The binder covers an exposed strand edge on an MPN domain-containing protein, along with the loops at either end and a largely nonpolar patch beside it. One strand of this 87-residue minibinder pairs with that edge, while its second helix lies across the patch. All structures and binding effects described here are computed, not measured.

Target sequence: MFRGAILSGATGVCLSHNHPSGDPAPSTADIRVTHGLKEAARILDIDLVDHVIVGDVNADPLKVGYFSFHQQGLL

Starting binder: MKKLKKLLKKLEKKIEKSVKKAYKKEKKKTKKKDKKKVFKKVQRRKTLKEVKKFYKKNPELPITYAIIFKYDENLDVDNFTVKIKLV

Predicted starting complex, target first:
């Protein structure tokens, strides 16, 4: 949940977190949060720069080690 | 908590410095109409790079944070700021 006070006066925002499992694939909750942040950013005229999930290359089935919503076309 | 705040303050500075440095280089080669597009591209690229480094150095903590950017319409690098808030 993002409060408007956190974004007040912002020109852009990036959300960042990690998965303890090391698998950076977004969960259903991660996708839902991203959609909500995108809508809030649109209403406030704030650029949603990215949402990045960091994991571990060794635990990632794709051997990439992170997931960028922007790079994957999901912004 | 004080150690995490120090780490996040360092991350703020690294992102801020990296974006400012890269944009100063790119704006010399950029038409006025394209400056904002180039700035956003640099901002995204450098932010991703620094975020990946941060978690690689601090893998043990499940940390969620928002990186808050402020800049003016003139893209004056002296007015570009980065603040990080725990979420």
């Amino acid at each position: 949940m993002f409060r408007g006070a956190i974004l007040s006066g912002a020109t852009g925002v990036c959300l960042s977190h990690n998965h303890p499992s090391g698998d950076p694939a977004p969960s259903t909750a991660d996708i839902r949060v991203t959609h909500g942040l995108k809508e809030a950013a649109r209403i406030l005229d704030i650029d949603l720069v990215d949402h990045v999930i960091v994991g571990d290359v060794n635990a990632d089935p794709l051997k990439v080690g992170y997931f960028s919503f922007h790079q994957q076309g999901l912004l | 908590m004080k150690k995490l705040k120090k780490l996040l303050k360092k991350l703020e500075k690294k992102i801020e410095k990296s974006v400012k440095k890269a944009y100063k280089k790119e704006k010399k080669k950029t038409k006025k109409k394209d400056k904002k597009k180039v700035f956003k591209k640099v901002q995204r690229r450098k932010t991703l790079k620094e975020v990946k480094k941060f978690y690689k150095k601090n893998p043990e903590l499940p940390i969620t944070y928002a990186i808050i950017f402020k800049y003016d319409e003139n893209l004056d690098v002296d007015n570009f700021t980065v603040k990080i808030k725990l979420v």

In the starting model, binder residues Tyr65, Ile67 and Phe69 form backbone hydrogen bonds along the target from Ser16 to Thr11. On the helix, Arg44, Leu48 and Tyr55 reach the target's His70, Val52 and Val54, respectively. Each round makes replacements in the binder and is compared with the baseline, the best design up to that point.

## Round 1: position 65

Changing tyrosine 65 to serine is predicted to be damaging. Serine keeps both the backbone pairing and the additional hydrogen bond with the target's Ser16, but no longer packs against it. Binder Tyr55 also loses contact with target His17. Hydrogen bonds alone seem unable to make up for the bulk removed from this strand position, and Tyr65 stays.

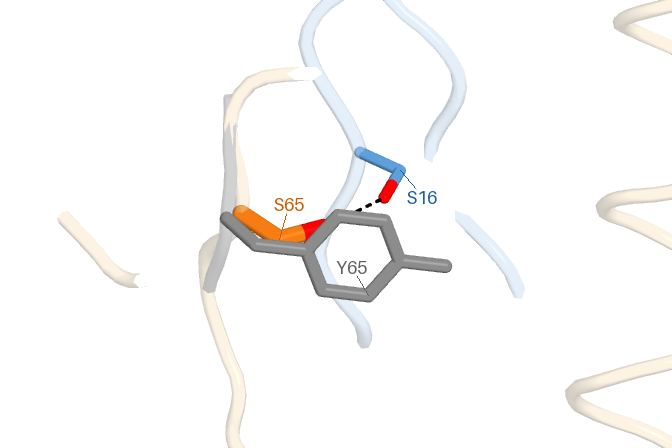
Tyrosine 65 to serine beside target Ser16, with the old side chain in gray, the new one in orange and target residues in blue. Each close-up shows one of several predicted models, with close polar atoms joined by dashes; the text counts only contacts that most of the models share.

## Round 2: positions 63 and 70

Isoleucine 63 to serine, together with lysine 70 to tyrosine, is predicted to be tolerated, with no clear gain. In the binder's loop, Ser63 still hydrogen-bonds to target Asn18 through its backbone, although neighboring Leu61 stops doing so. On the strand, Tyr70 keeps lysine's contacts with the target's Gly9 and Ala10 and adds packing and a hydrogen bond at Ser8. Gains and losses may cancel, and neither replacement is kept.

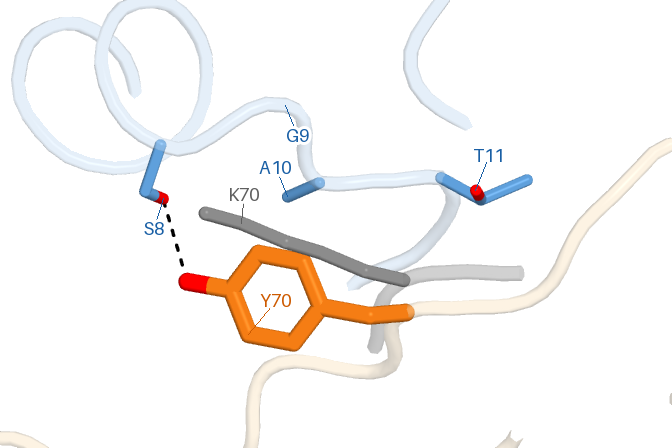
Lysine 70 to tyrosine, with target Ser8, Gly9, Ala10 and Thr11.

## Round 3: positions 66 and 85

The design with alanine 66 to leucine and lysine 85 to glutamate outperforms the baseline in silico. Ala66, on the pairing strand, touches the target's Phe2, whereas the longer leucine reaches Leu15, a natural nonpolar partner. Binder Ile68 also gains contact with target Ile6. On the second strand, Lys85 has no stable target contact and glutamate only grazes Ile6. Leucine is the likelier contributor, though the pair does not separate their effects. Both enter the baseline.

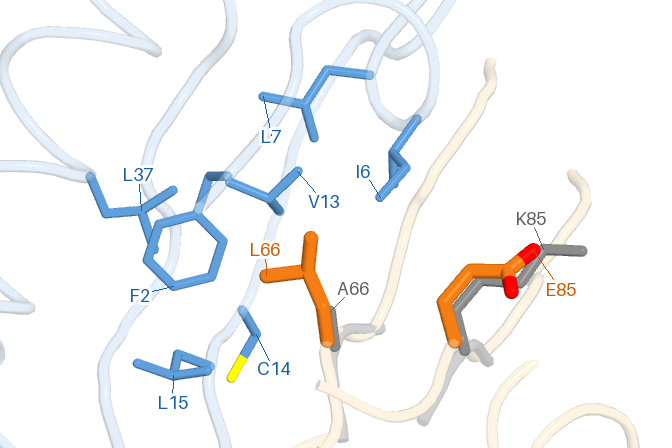
Alanine 66 to leucine and lysine 85 to glutamate, with target residues including Phe2, Ile6, Val13 and Leu15.

## Round 4: positions 55 and 66

Combining tyrosine 55 to threonine with leucine 66 to valine is expected to reduce affinity. From the helix, Tyr55 packs against the target's Ser16, His17, Asn18 and Val54 and hydrogen-bonds to Ser16 and His17. Threonine retains only the Val54 contact. Val66 touches target Met1 and Val13 but gives up Leu15. Either shortened side chain could account for the decline, and both are discarded.

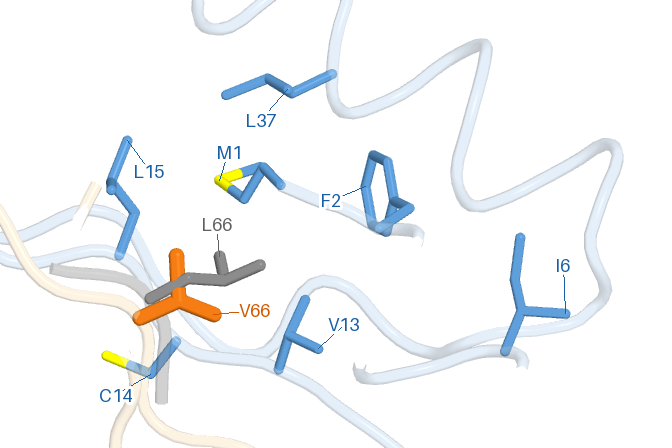
Leucine 66 to valine, with target residues including Met1, Val13 and Leu15.

## Round 5: positions 44 and 87

With arginine 44 to alanine and valine 87 to histidine, the binder underperforms in silico. Arg44 extends from the helix to pack against the target's Val49 and His70, hydrogen-bonding to the backbone of the first and also to the second. Alanine has no polar side chain and merely touches His70. At the binder's C terminus, histidine trades valine's contact with target Phe2 for Met1. The lost arginine bonds are a plausible cause, but His87 may contribute. The baseline is unchanged.

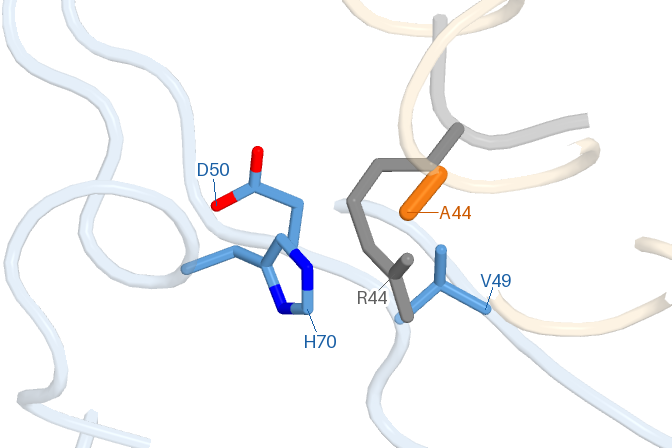
Arginine 44 to alanine, with target Val49, Asp50 and His70.

## Round 6: position 65

Tyrosine 65 to phenylalanine is predicted to be neutral. Removing the hydroxyl costs a hydrogen bond to target Ser16, while the ring's packing and the backbone pairing remain. Set beside the serine result, this suggests that side-chain bulk matters more here than the polar group. Tyr65 remains in the baseline.

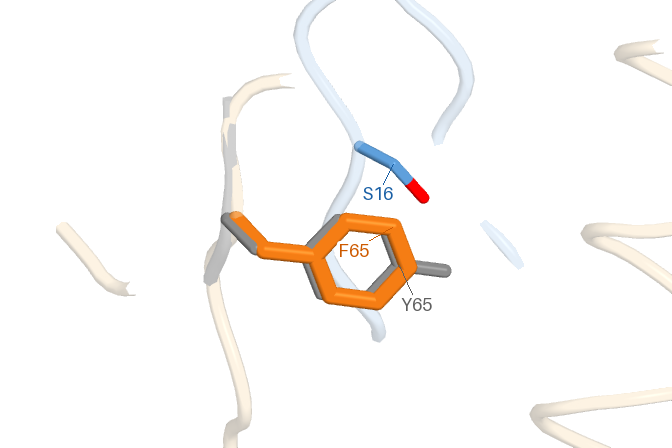
Tyrosine 65 to phenylalanine beside target Ser16.

## Round 7: positions 55 and 65

Making tyrosine 55 to phenylalanine alongside tyrosine 65 to phenylalanine is expected to enhance affinity. Phe55 loses the hydrogen bonds to the target's Ser16 and His17 and the packing on Ser16, but still rests against His17, Asn18 and Val54. Phe65 behaves as before, and binder Thr64 and Leu66 gain contacts with target Leu15 and Val13, respectively.

Since Phe65 alone makes little difference, the benefit probably comes from Phe55, by itself or in combination. A hydroxyl must shed water to enter an interface, and its new hydrogen bonds may not repay that cost. Both phenylalanines are carried forward.

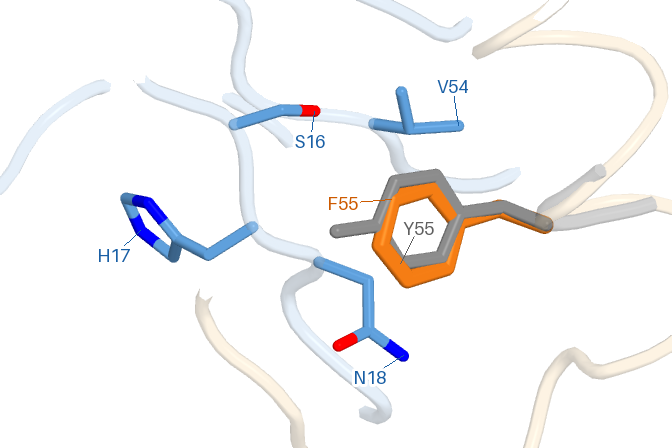
Tyrosine 55 to phenylalanine, with target Ser16, His17, Asn18 and Val54.

## Round 8: positions 68 and 69

Isoleucine 68 to phenylalanine plus phenylalanine 69 to methionine is predicted to be damaging. At strand position 68, the ring leaves the target's Ile6 and Leu7 for Phe2, Ala5 and Val13, while keeping Ala10. Met69 preserves the backbone pairing and touches target Val13 and Val49, but loses the packing on Gly12 and Cys14. All these side chains are hydrophobic, so shape is a likely issue at one or both positions. Neither replacement is adopted.

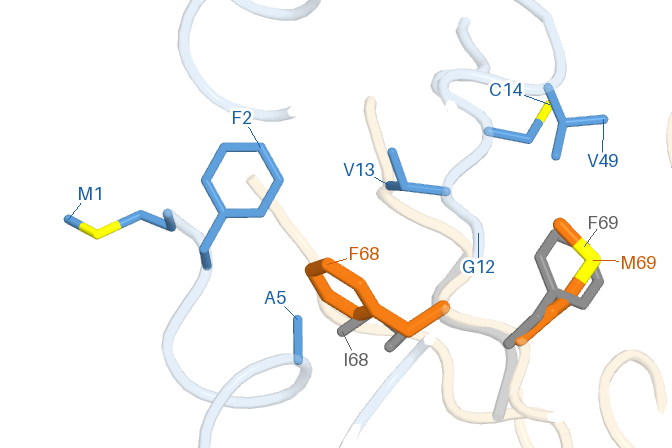
Isoleucine 68 to phenylalanine and phenylalanine 69 to methionine, with target residues including Phe2, Gly12, Val13, Cys14 and Val49.

## Round 9: positions 61 and 69

The variant carrying leucine 61 to isoleucine and phenylalanine 69 to isoleucine underperforms in silico. In the loop, position 61 loses its backbone hydrogen bond to target Asn18, though binder Glu60 forms one instead. Ile69 stays paired with the target strand but packs only on Gly12, abandoning Val13, Cys14 and Val49. This again suggests that a broad ring suits the site, although position 69 is not changed alone. The baseline stands.

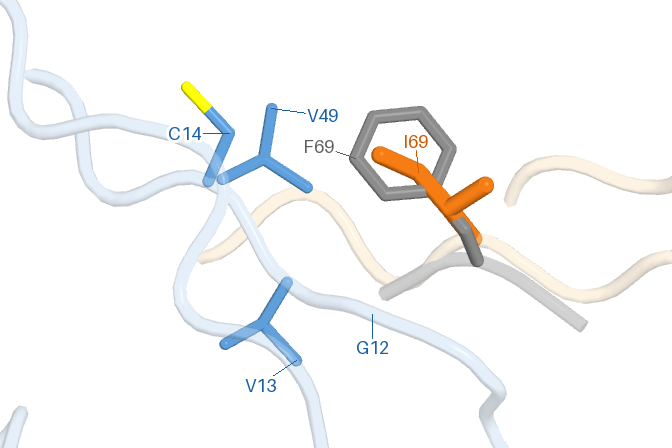
Phenylalanine 69 to isoleucine, with target Gly12, Val13, Cys14 and Val49.

## Round 10: position 66

Leucine 66 to glycine is expected to reduce affinity. Leucine packs against the target's Val13 and Leu15, whereas glycine only brushes Met1 and Cys14. Its flexibility may also make the binder's strand less stable. This single replacement supports the value of a sizable nonpolar side chain here, and Leu66 is retained.

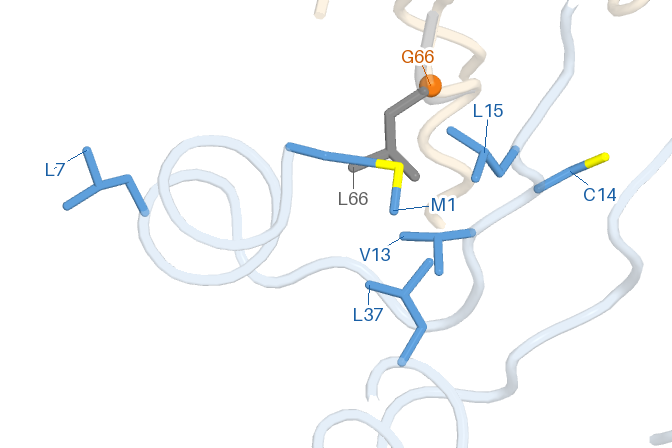
Leucine 66 to glycine, with target residues including Met1, Val13, Cys14 and Leu15.

## Round 11: positions 70 and 71

Together, lysine 70 to tryptophan and tyrosine 71 to proline are predicted to be damaging. Trp70 keeps the hydrogen bond that lysine now makes to the backbone of target Ser8, and shifts its packing from Gly9 to Ala10. Just past the binder's strand, Pro71 still touches target Thr11 but loses the backbone hydrogen bond to it. Proline has no amide hydrogen to donate and may loosen this end of the pairing, though tryptophan could share the blame. Both are dropped.

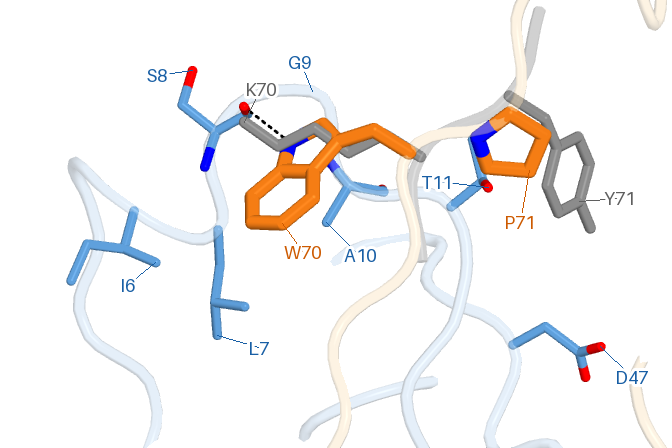
Lysine 70 to tryptophan and tyrosine 71 to proline, with target residues including Ser8, Gly9, Ala10 and Thr11.

## Round 12: positions 48 and 67

Leucine 48 to phenylalanine with isoleucine 67 to tryptophan is expected to reduce affinity sharply. On the helix, Phe48 touches the same target residues as leucine, Val52 and Tyr66. Trp67 spreads from target Cys14 to Leu15 and Ser16, even adding a hydrogen bond to Ser16. However, the binder's Phe65 loses its packing on target Ser16, Phe69 on Val49, and Pro62 on Pro20. The larger side chains may be crowding out their neighbors, and neither is kept.

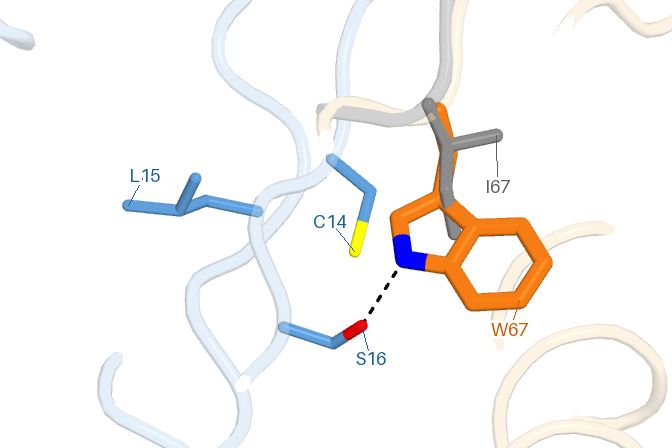
Isoleucine 67 to tryptophan, with target Cys14, Leu15 and Ser16.

## Round 13: position 65

Phenylalanine 65 to methionine is predicted to be tolerated, performing about as well as the baseline. Methionine keeps the backbone pairing with target Ser16 but does not pack on it, a contact that binder Phe55 picks up. Position 65 thus appears to need a substantial side chain, though not necessarily a ring. With no gain, Phe65 stays.

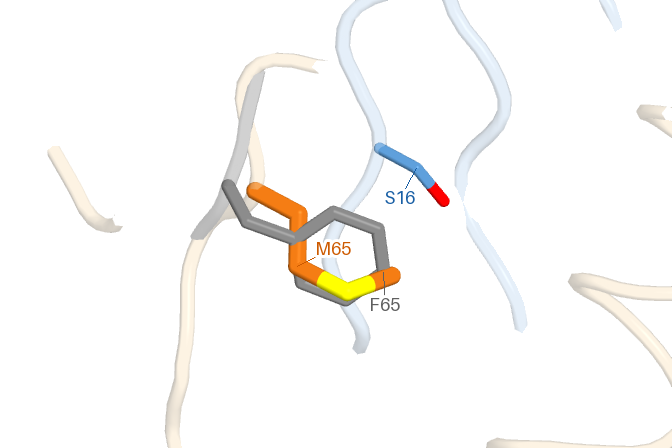
Phenylalanine 65 to methionine beside target Ser16.

## Round 14: positions 65 and 67

Pairing phenylalanine 65 to tyrosine with isoleucine 67 to phenylalanine underperforms by a wide margin in silico. Phe67 reaches beyond target Cys14 to Ser16, while Tyr65 keeps its backbone pairing there but no longer packs. The binder's loop also loses contacts with target Asn18 and Pro20. Tyrosine and phenylalanine are interchangeable at position 65 in round 6, so suspicion falls on position 67, where a ring again seems too bulky. The baseline holds.

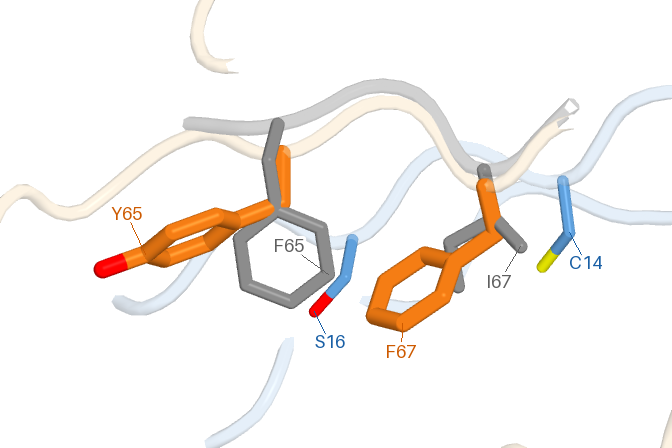
Isoleucine 67 to phenylalanine and phenylalanine 65 to tyrosine, with target Cys14 and Ser16.

## Round 15: positions 40 and 55

Lysine 40 to arginine, combined with phenylalanine 55 to tyrosine, is predicted to be damaging. On the helix, Arg40 preserves the salt bridge to target Asp47 and adds packing on Asp47 and Val49. Tyr55 restores the hydrogen bonds to target Ser16 and His17. The added contacts do not explain the decline, but it agrees with the apparent preference for phenylalanine in round 7. An effect of arginine cannot be excluded, and both replacements are set aside.

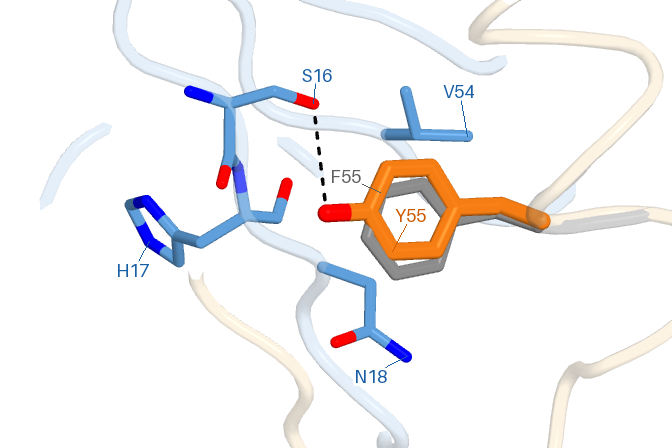
Phenylalanine 55 to tyrosine, with target Ser16, His17, Asn18 and Val54.

## Round 16: position 62

Proline 62 to isoleucine is predicted to be advantageous. Both residues pack against the target's Pro20 from the loop before the pairing strand. Farther along, binder Leu66 gains contact with target Phe2 and Lys70 with Ala10, while Thr64 loses Leu15. The local contacts do not reveal the cause, but releasing proline's backbone constraint may let the strand settle better. Ile62 joins the baseline.

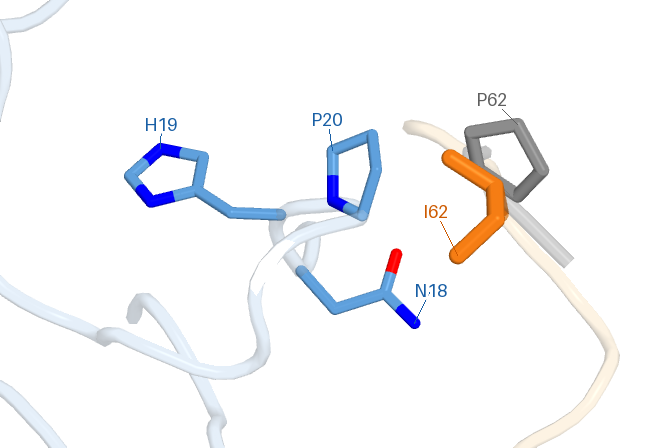
Proline 62 to isoleucine, with target Asn18, His19 and Pro20.

## The resulting design

The best design carries Phe55, Ile62, Phe65, Leu66 and Glu85. It far outperforms the starting binder in silico, and its interface is modelled with confidence.

Final binder: MKKLKKLLKKLEKKIEKSVKKAYKKEKKKTKKKDKKKVFKKVQRRKTLKEVKKFFKKNPELIITFLIIFKYDENLDVDNFTVKIELV

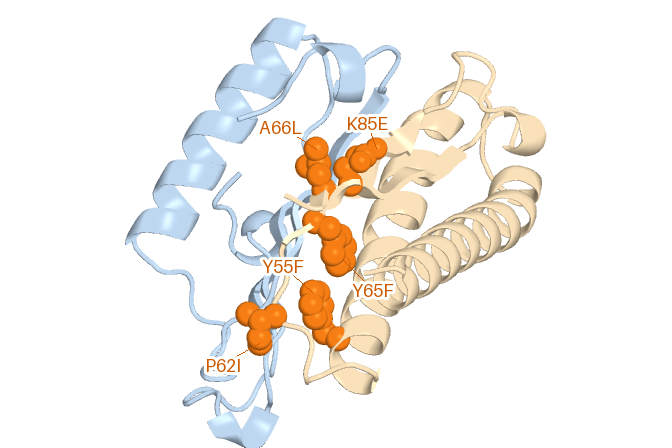
The final complex, with the target in pale blue, the binder in pale orange and side chains that differ from the start as orange spheres.

## What this target wants

The predictions favor a binder strand that pairs with the target from Thr11 to Ser16 through positions 65, 67 and 69, with each side chain sized to its site. Position 65 accepts phenylalanine, tyrosine or methionine. Leucine suits position 66, against target Val13 and Leu15, and isoleucine suits position 62, against Pro20. Evidence from paired replacements also points to isoleucine at 67 and 68 and phenylalanine at 69.

On the helix, the favored designs place phenylalanine at 55 against the target's His17, Asn18 and Val54. They retain Leu48 against target Val52 and Tyr66, and Arg44 hydrogen-bonded to target His70.

The predictions argue against serine at 65, glycine at 66 and, most strongly, the designs with an aromatic ring at 67. Shortening positions 44 or 55 and placing proline at 71 also look unwise, though each is tested only with another replacement. Across this surface, well-fitted nonpolar side chains around an intact backbone pairing appear to count for more than extra hydrogen bonds.